Substitutions in a minibinder against a Pseudomonas LexA family protein

The target is a LexA family protein from the Pseudomonas syringae group.

Target sequence: GFFYRYEISDYDSKGPAFWLEVKGDSMTAPTGVSVPEGMMILVDTEADVQPGKLVIAKLPASNEATFKKLVEDGGVRYLKPLNPAYRMIECGADCRIIGVAVRMTGRL

Starting minibinder: MSVFERILKAAEKAEEPKPAAPVLVLVEGSSVMVDIEKLTAKSGKTYKAFIIIERDPNGEEIIVYGAQDENGNFFYFKSLPDQ

Predicted structure:
């Protein structure tokens, strides 16, 4: 199981934290920040949530966790994939931010 | 005894904290639930006890129990001995 893998970091977490291994390519970007499949992200469950951060959010209908960039436009929050082939998802009142991705690491 | 109190008891008995967190695999259709409770042990030390549950699309479930002490050290458990 995944519980037996540990990754170290220099990050002083605000609250309980865990690493998630990224699956899929929705956060694979052609330019700028890109988090490809197989990278691990450190999620801090008590980090400050602000537009511009990469977050893990719980989708209301499915309880599905999704890894996206939190953005705000016109007072409305969205979950934006870094891969332009995917569409933004509105993050309304029933959208819950589980935590902020604060580090990433991977093996080559 | 509550799950969080069982976690606190396990953290107090742990031999060595881990400087790193476990790796969970986020898959399409997974759900992740995090529940956190701040507790004070009889020793006076405070902990953030937490439960992380990941359920993949096939219904397989991974449960991680853990605690973070006042110094930021982590303790992780696959199972809790007392029920």
């Amino acid at each position: 199981g995944f519980f037996y893998r540990y990754e170290i970091s220099d990050y002083d977490s605000k609250g309980p934290a865990f690493w998630l291994e990224v699956k899929g390519d929705s956060m694979t970007a052609p330019t700028g920040v890109s988090v490809p499949e197989g990278m691990m992200i450190l999620v801090d469950t008590e980090a400050d949530v602000q537009p511009g951060k990469l977050v893990i959010a719980k989708l209301p209908a499915s309880n599905e966790a999704t890894f996206k960039k939190l953005v705000e436009d016109g007072g409305v929050r969205y979950l934006k994939p870094l891969n332009p082939a995917y569409r933004m998802i509105e993050c309304g009142a029933d959208c819950r931010i589980i935590g902020v991705a604060v580090r990433m690491t991977g093996r080559l | 005894m509550s799950v969080f109190e069982r976690i606190l008891k396990a953290a107090e008995k742990a031999e060595e904290p881990k400087p790193a967190a476990p790796v969970l695999v986020l898959v399409e259709g997974s759900s992740v639930m995090v529940d956190i409770e701040k507790l004070t042990a009889k020793s006076g030390k405070t902990y953030k006890a937490f439960i992380i549950i990941e359920r993949d699309p096939n219904g397989e479930e991974i449960i991680v129990y853990g605690a973070q002490d006042e110094n930021g050290n982590f303790f992780y458990f696959k199972s809790l001995p007392d029920q």

The structures here are models, and every effect on binding is a prediction drawn from them rather than a measurement.

Variant 1. L24F is computed to be favorable. In the binder's first strand, L24 forms backbone hydrogen bonds with target W19 and E21 and rests its side chain on target L20. Phenylalanine keeps those bonds but lies against target F18 instead, and binder V27 gains contact with target K23. The meeting of aromatic rings beside the paired backbones is a plausible source of the gain. L24F becomes part of the working design.

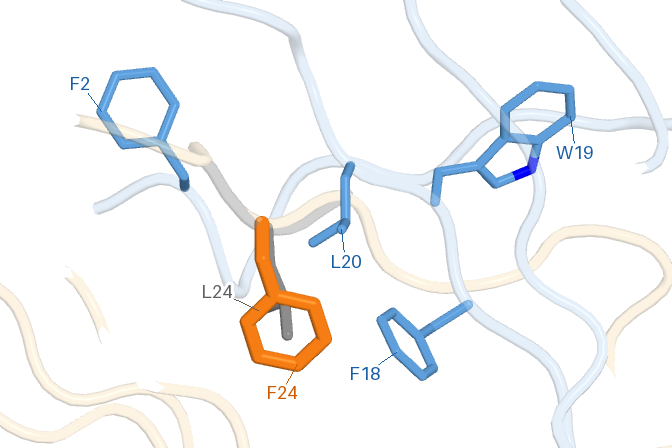
L24F near target F2, F18, W19 and L20, with the old side chain in gray, the new one in orange and target residues in blue. Here and below, any dashes link polar atoms that lie close in one sampled model; the description keeps to bonds found in a majority of the models.

Variant 2. K48N comes out far behind the working design in the prediction. From the binder's third strand, K48 lies along target E46, forms a salt bridge with it and donates a hydrogen bond to the backbone of target K14. Asparagine, shorter and uncharged, holds no lasting contact with the target, and binder Q68 also leaves target G15. The site appears to need lysine's reach, its positive charge or both, so K48 stays.

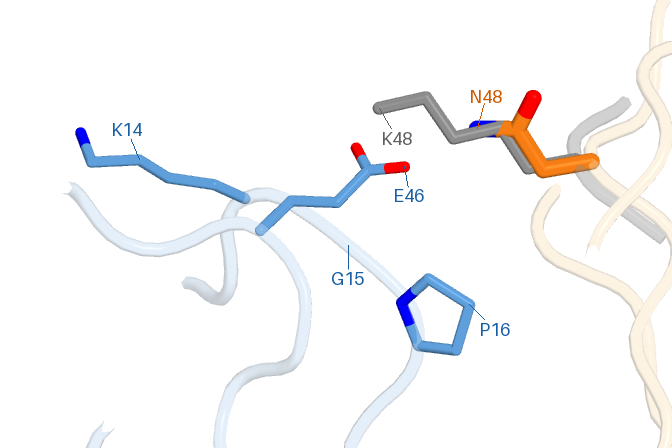
K48N beside target K14, G15, P16 and E46.

Variant 3. F50L is predicted to be very harmful. Both side chains at this third-strand position touch target P16, but the surrounding contacts rearrange. Binder V34 moves from target T45 to I98, binder V32 loses target F18, and binder Q68 loses its hydrogen bond to the target S13 backbone. New contacts from binder I36 and K48 do not make up the difference. Proline stacks well on a flat aromatic face, which a branched leucine probably cannot imitate.

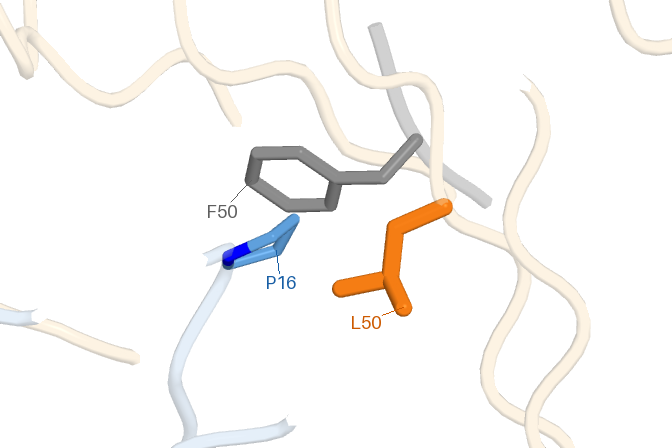
F50L next to target P16.

Variant 4. V64T is expected to hurt considerably. In the working design, V64 of the binder's fourth strand has no persistent target contact, and threonine only grazes target Y4, so the contacts do not explain the loss. The two side chains have nearly the same shape, but threonine carries a hydroxyl in place of a methyl group. It may be poorly accommodated in nonpolar surroundings. Valine is retained.

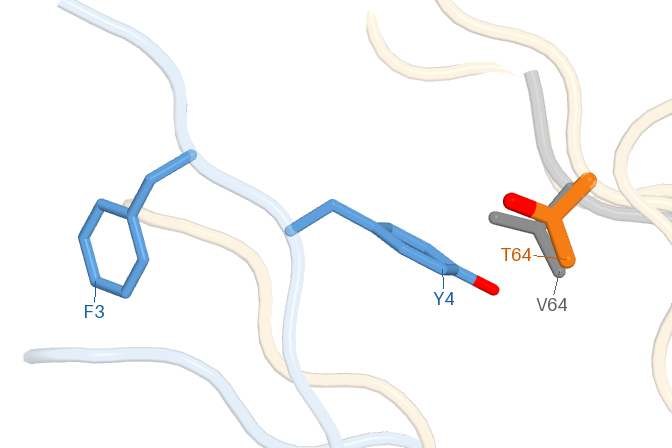
V64T with target F3 and Y4.

Variant 5. P22K is computed to be strongly unfavorable. Binder P22, in the first strand, sits against target Y6 and makes a backbone hydrogen bond with target W19. With lysine, the model cannot place the binder on the target reliably, so there are no new contacts to interpret. A long, charged side chain is probably a poor substitute for a compact nonpolar ring here, and the backbone also loses the restraint that proline imposes.

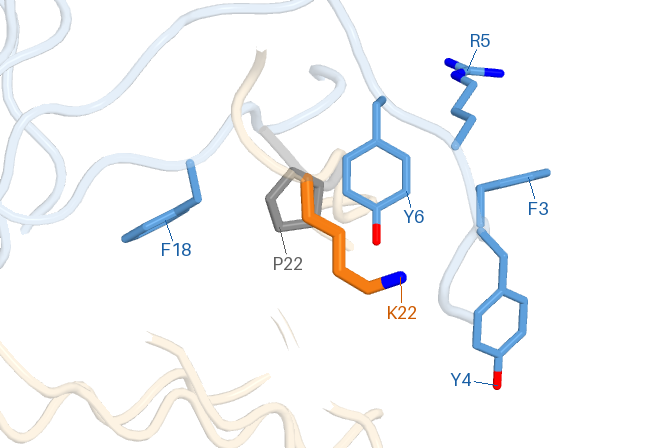
P22K among target F3, Y4, R5, Y6 and F18.

Variant 6. The prediction puts S30R far behind the working design. S30 lies in the loop after the binder's first strand and forms a backbone hydrogen bond with target A65. Arginine preserves that bond without adding a target contact of its own, while binder S31 comes to touch target N63. Nothing in these contacts accounts for so large a penalty. The loop may simply prefer a small residue, and serine is kept.

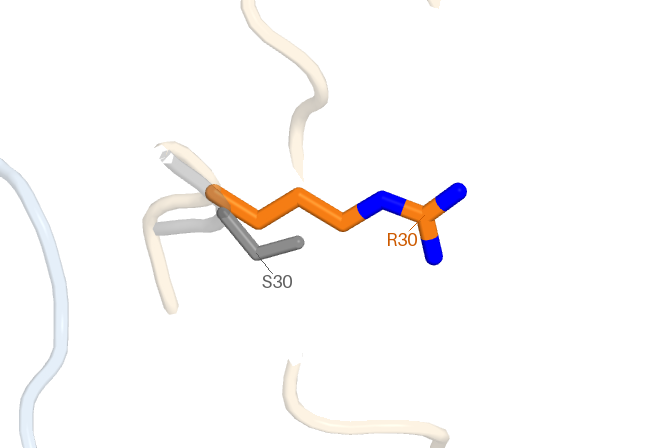
S30R, with no target residue near enough to be drawn.

Variant 7. F24Y is predicted to be highly harmful. Binder F24 lies against target F18 while its backbone pairs with target W19 and E21. Tyrosine adds only a hydroxyl at the ring's tip, yet the complex no longer has a dependable modeled arrangement. Since leucine is accommodated and phenylalanine does better, the likely requirement is a wholly nonpolar side chain. The hydroxyl may lack either room or a hydrogen-bonding partner.

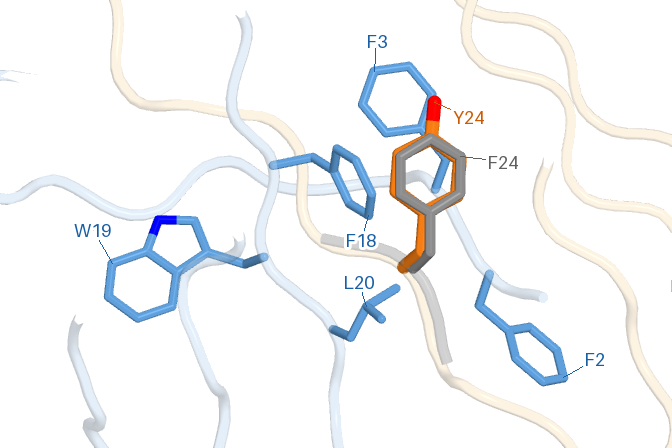
F24Y near target F2, F3, F18, W19 and L20.

Variant 8. V23H is expected to hurt a great deal. Binder V23, in the first strand, makes a backbone hydrogen bond with target R5 and nestles among target R5, Y6, W19 and M40. Histidine instead pairs its backbone with target E7, hydrogen-bonds to the target A17 backbone and touches A17 and L42. Binder L26 also loses target A65. The change of partners suggests that the strand slips along the target, perhaps because the larger, polar ring does not fit valine's site.

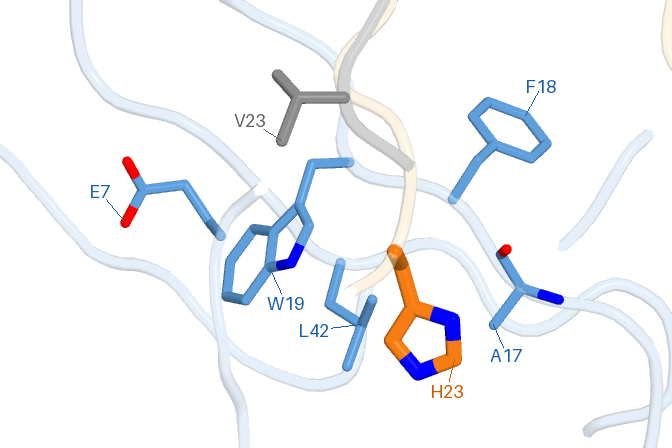
V23H with target E7, A17, F18, W19 and L42, the old binder superimposed on the new pose.

Variant 9. F50Y comes out far behind in the prediction. The ring of binder F50 rests on target P16, whereas the tyrosine variant yields no trustworthy placement of the binder. Together with the leucine result, this suggests a narrow preference: an aromatic face helps, but a polar extension of the ring is not tolerated. The working design keeps F50.

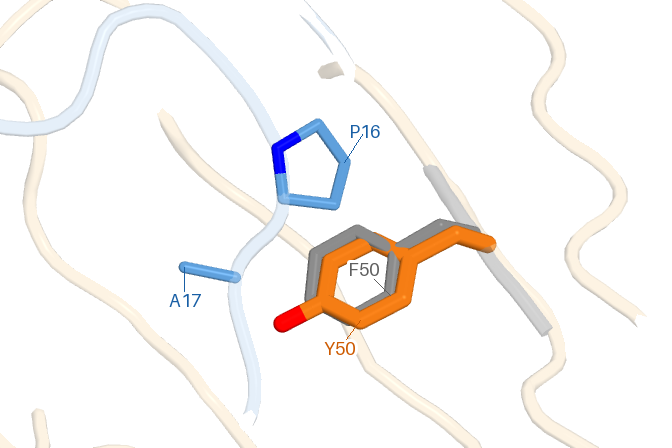
F50Y beside target P16 and A17.

Variant 10. Y76W is computed to be very unfavorable. From the binder's fifth strand, Y76 hydrogen-bonds to the backbone of target A17. Tryptophan gives up this bond and leans on target Y6. Binder F74 loses target S13, binder Q68 shifts its hydrogen bond from the backbone of that serine to its side chain, and binder V27 leaves target K23. The bulkier ring, lacking tyrosine's hydroxyl, seems to unsettle more than it adds.

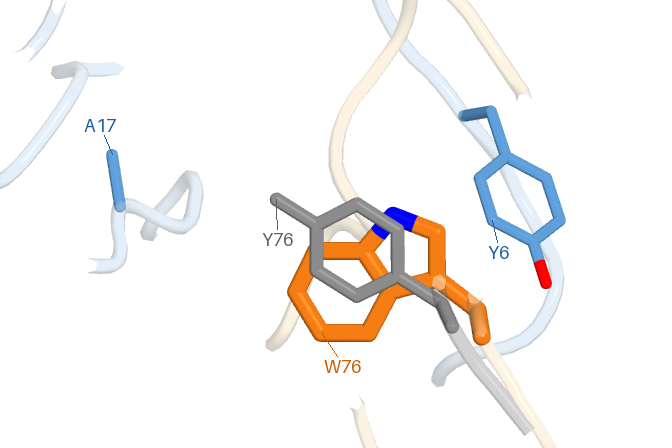
Y76W with target Y6 and A17.

Variant 11. F74Y is expected to hurt severely. Binder F74, also in the fifth strand, covers S13, G15 and P16 in a target loop. Tyrosine stays on P16 and forms hydrogen bonds to target S13 and the target A17 backbone, but loses G15. Binder Q68 loses G15 too, along with its bond to the S13 backbone, and bonds to the serine side chain instead. Added hydrogen bonds need not be a net gain: these may cost a snug fit against the loop.

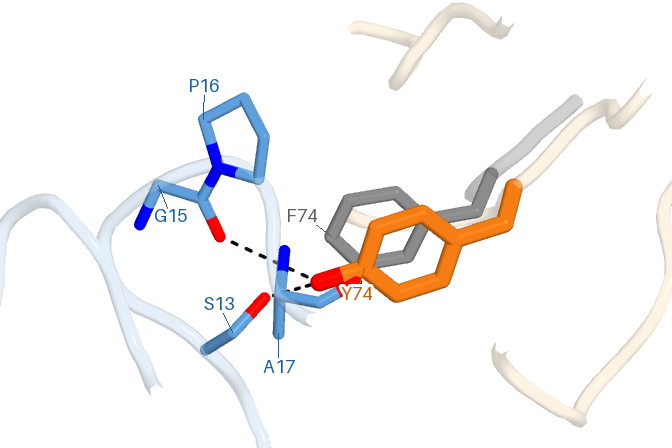
F74Y against target S13, G15, P16 and A17.

Variant 12. F77W is predicted to be harmful. Neither residue at this fifth-strand position keeps a regular contact with the target, so the effect is presumably indirect. Binder F74 loses target S13 and G15, and binder Q68 again exchanges the S13 backbone for its side chain, while binder S31 and K48 gain contacts with target N63 and P16, respectively. A larger ring may distort the binder enough to loosen its hold on the target loop. F77 remains.

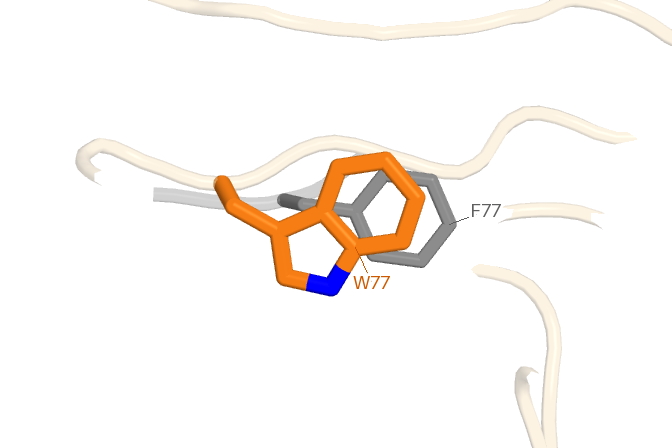
F77W, with no target residue within drawing distance.

Variant 13. K48R is predicted to be harmless, finishing about level with the working design. Arginine retains the salt bridge to target E46, although it loses lysine's close packing there and the hydrogen bond to the target K14 backbone. Elsewhere, some contacts are gained and others lost. Set beside the asparagine result, this points to a long, positively charged side chain as the essential feature. With no advantage from the exchange, lysine stays.

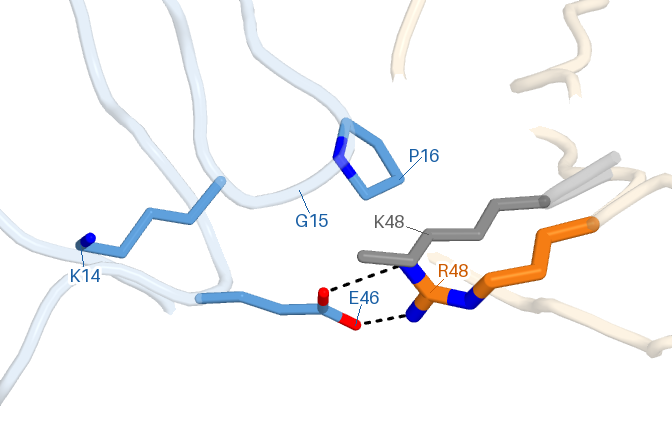
K48R beside target K14, G15, P16 and E46.

Variant 14. V32A is computed to be strongly unfavorable. In the binder's second strand, V32 touches target F18 and A65. Once it is trimmed to alanine, the model finds no convincing way to dock the binder. The missing methyl groups probably leave a gap in the nonpolar packing around target F18, which binder F24 also contacts. Valine is kept.

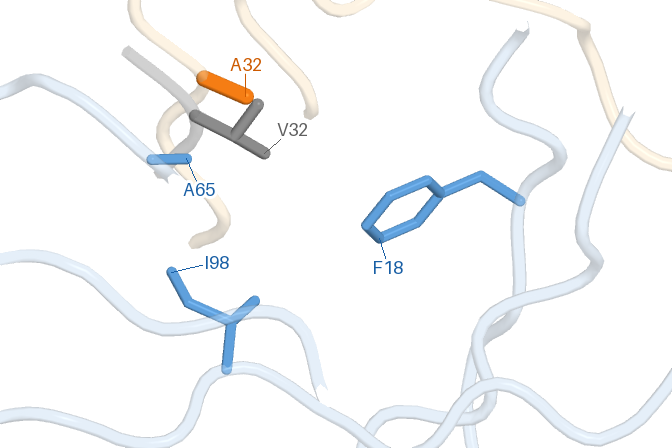
V32A near target F18, A65 and I98.

Variant 15. V27I comes out behind in the prediction. V27, in the loop following the binder's first strand, lies against target K23. Isoleucine is larger, yet it only brushes that lysine, and binder L26 loses contact with target A65. The extra carbon may nudge the loop out of position rather than fill useful space, and the substitution is not carried forward.

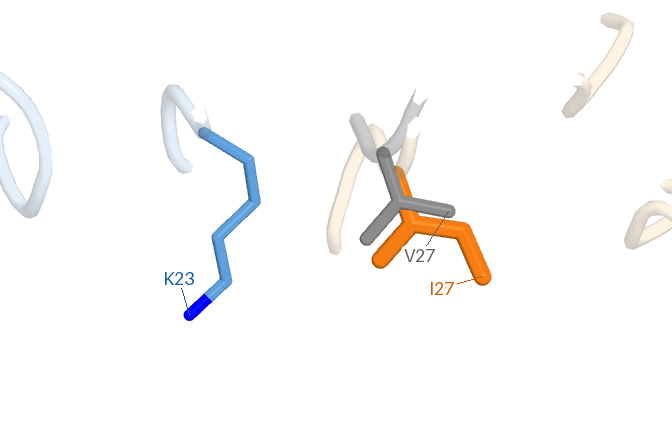
V27I next to target K23.

Variant 16. Y76K is expected to hurt greatly. It removes the hydroxyl through which binder Y76 bonds to the target A17 backbone, and the modeled position of the binder becomes uncertain. Lysine can donate hydrogen bonds, but it is flexible and charged and offers no aromatic surface. As tryptophan also fares poorly, tyrosine's particular size and shape, together with its hydroxyl, appear to suit this position.

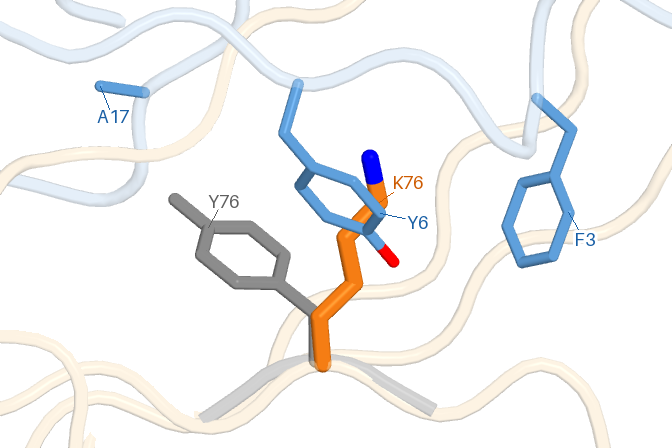
Y76K with target F3, Y6 and A17, the variant superimposed on the earlier design's pose.

Variant 17. G72R is predicted to be helpful. Glycine at this position in the binder's fifth strand has no stable contact with the target. Arginine reaches out to form a salt bridge with target D12 and lies along target K14. Binder Q68 gains a hydrogen bond to the K14 backbone and binder P22 touches target Y4, though binder V27 loses target K23. Pairing with an exposed acidic residue is the likely benefit. The working design now carries L24F+G72R.

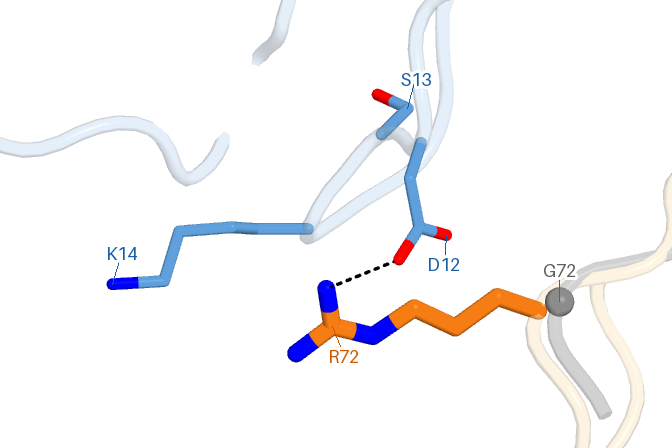
G72R beside target D12, S13 and K14.

Variant 18. A21F comes out ahead of that design in the prediction. Binder A21, in the first strand, engages the target only through a backbone hydrogen bond with E7. Phenylalanine keeps the bond and sets its ring against target S9, S13, A17 and L42. Binder P22 trades target Y4 for F18, and binder A20 loses target Y6 and E7. The ring appears to fill space that alanine leaves empty, outweighing those losses. A21F joins the working design.

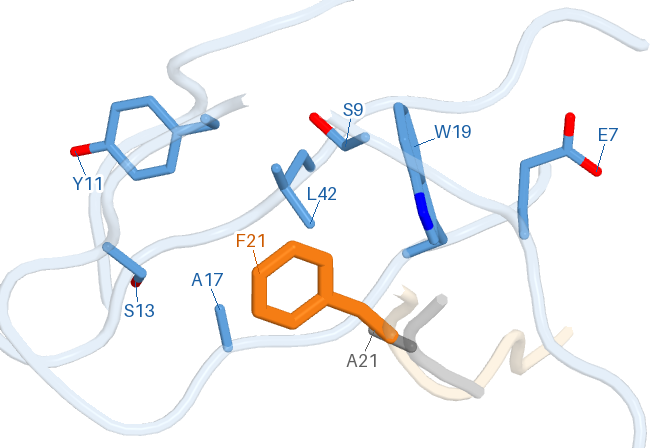
A21F among target E7, S9, Y11, S13, A17, W19 and L42.

Variant 19. P22V is computed to be unfavorable. Binder P22 now sits among the rings of target F3, Y6 and F18. Valine preserves the Y6 contact and the backbone hydrogen bond with target W19, but exchanges F3 and F18 for target Y4, while binder F74 loses target G15. Unlike lysine earlier, this compact nonpolar residue still gives a defined complex. Proline's rigid ring nevertheless seems the better fit to the aromatic cluster, and it is retained.

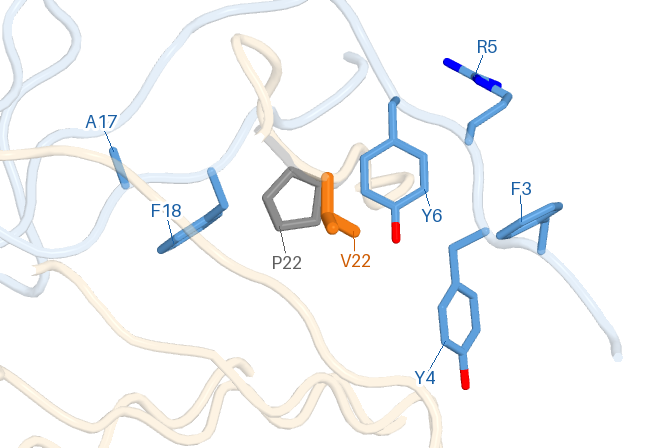
P22V among target F3, Y4, R5, Y6, A17 and F18.

The best design overall is A21F+L24F+G72R. It comes out far ahead of the starting minibinder in the prediction, and its interface is modeled with confidence.

Final sequence: MSVFERILKAAEKAEEPKPAFPVFVLVEGSSVMVDIEKLTAKSGKTYKAFIIIERDPNGEEIIVYGAQDENRNFFYFKSLPDQ

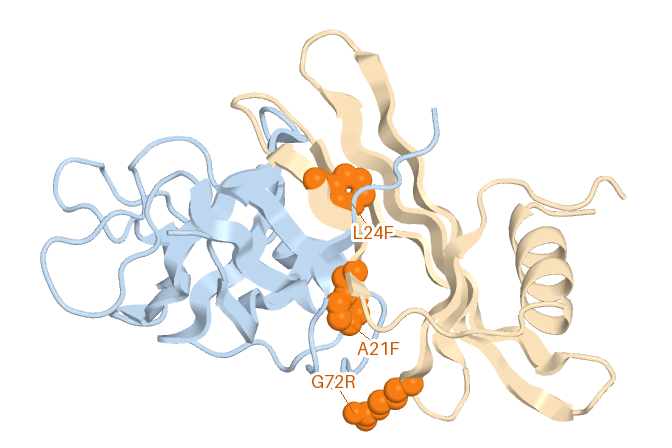
The final complex, with the target in pale blue, the binder in pale orange and the side chains that differ from the start as orange spheres.

For this target, the predictions favor a binder strand, positions 21 to 24, that forms backbone hydrogen bonds with target R5, E7, W19 and E21 and carries closely fitting nonpolar side chains. Phenylalanine suits position 21, against target A17 and L42, and position 24, against target F18. Proline at 22 fits among the target's aromatic rings, and valine at 23 meets target W19 and M40. Binder V32 adds packing on target F18 and A65.

Along the target loop from D12 to P16, the predictions favor phenylalanine at binder positions 50 and 74, both resting on P16. Nearby, the target's acidic residues call for long, positive side chains: lysine or arginine at binder position 48 for E46, and arginine at 72 for D12. Tyrosine is preferred at binder position 76, although in the final model it lies against target Y6 and no longer shows its hydrogen bond to A17.

The predictions argue against adding a hydroxyl at binder positions 24, 50, 64 or 74, placing polar or charged bulk at 22 or 23, shrinking 32 or 50, or putting a short, neutral residue at 48. They also discourage enlarging binder V27, S30 or F77, even though the last two make no side-chain contact with the target. Extra size is rewarded where it appears to meet open surface or an opposite charge while leaving the strand pairing intact.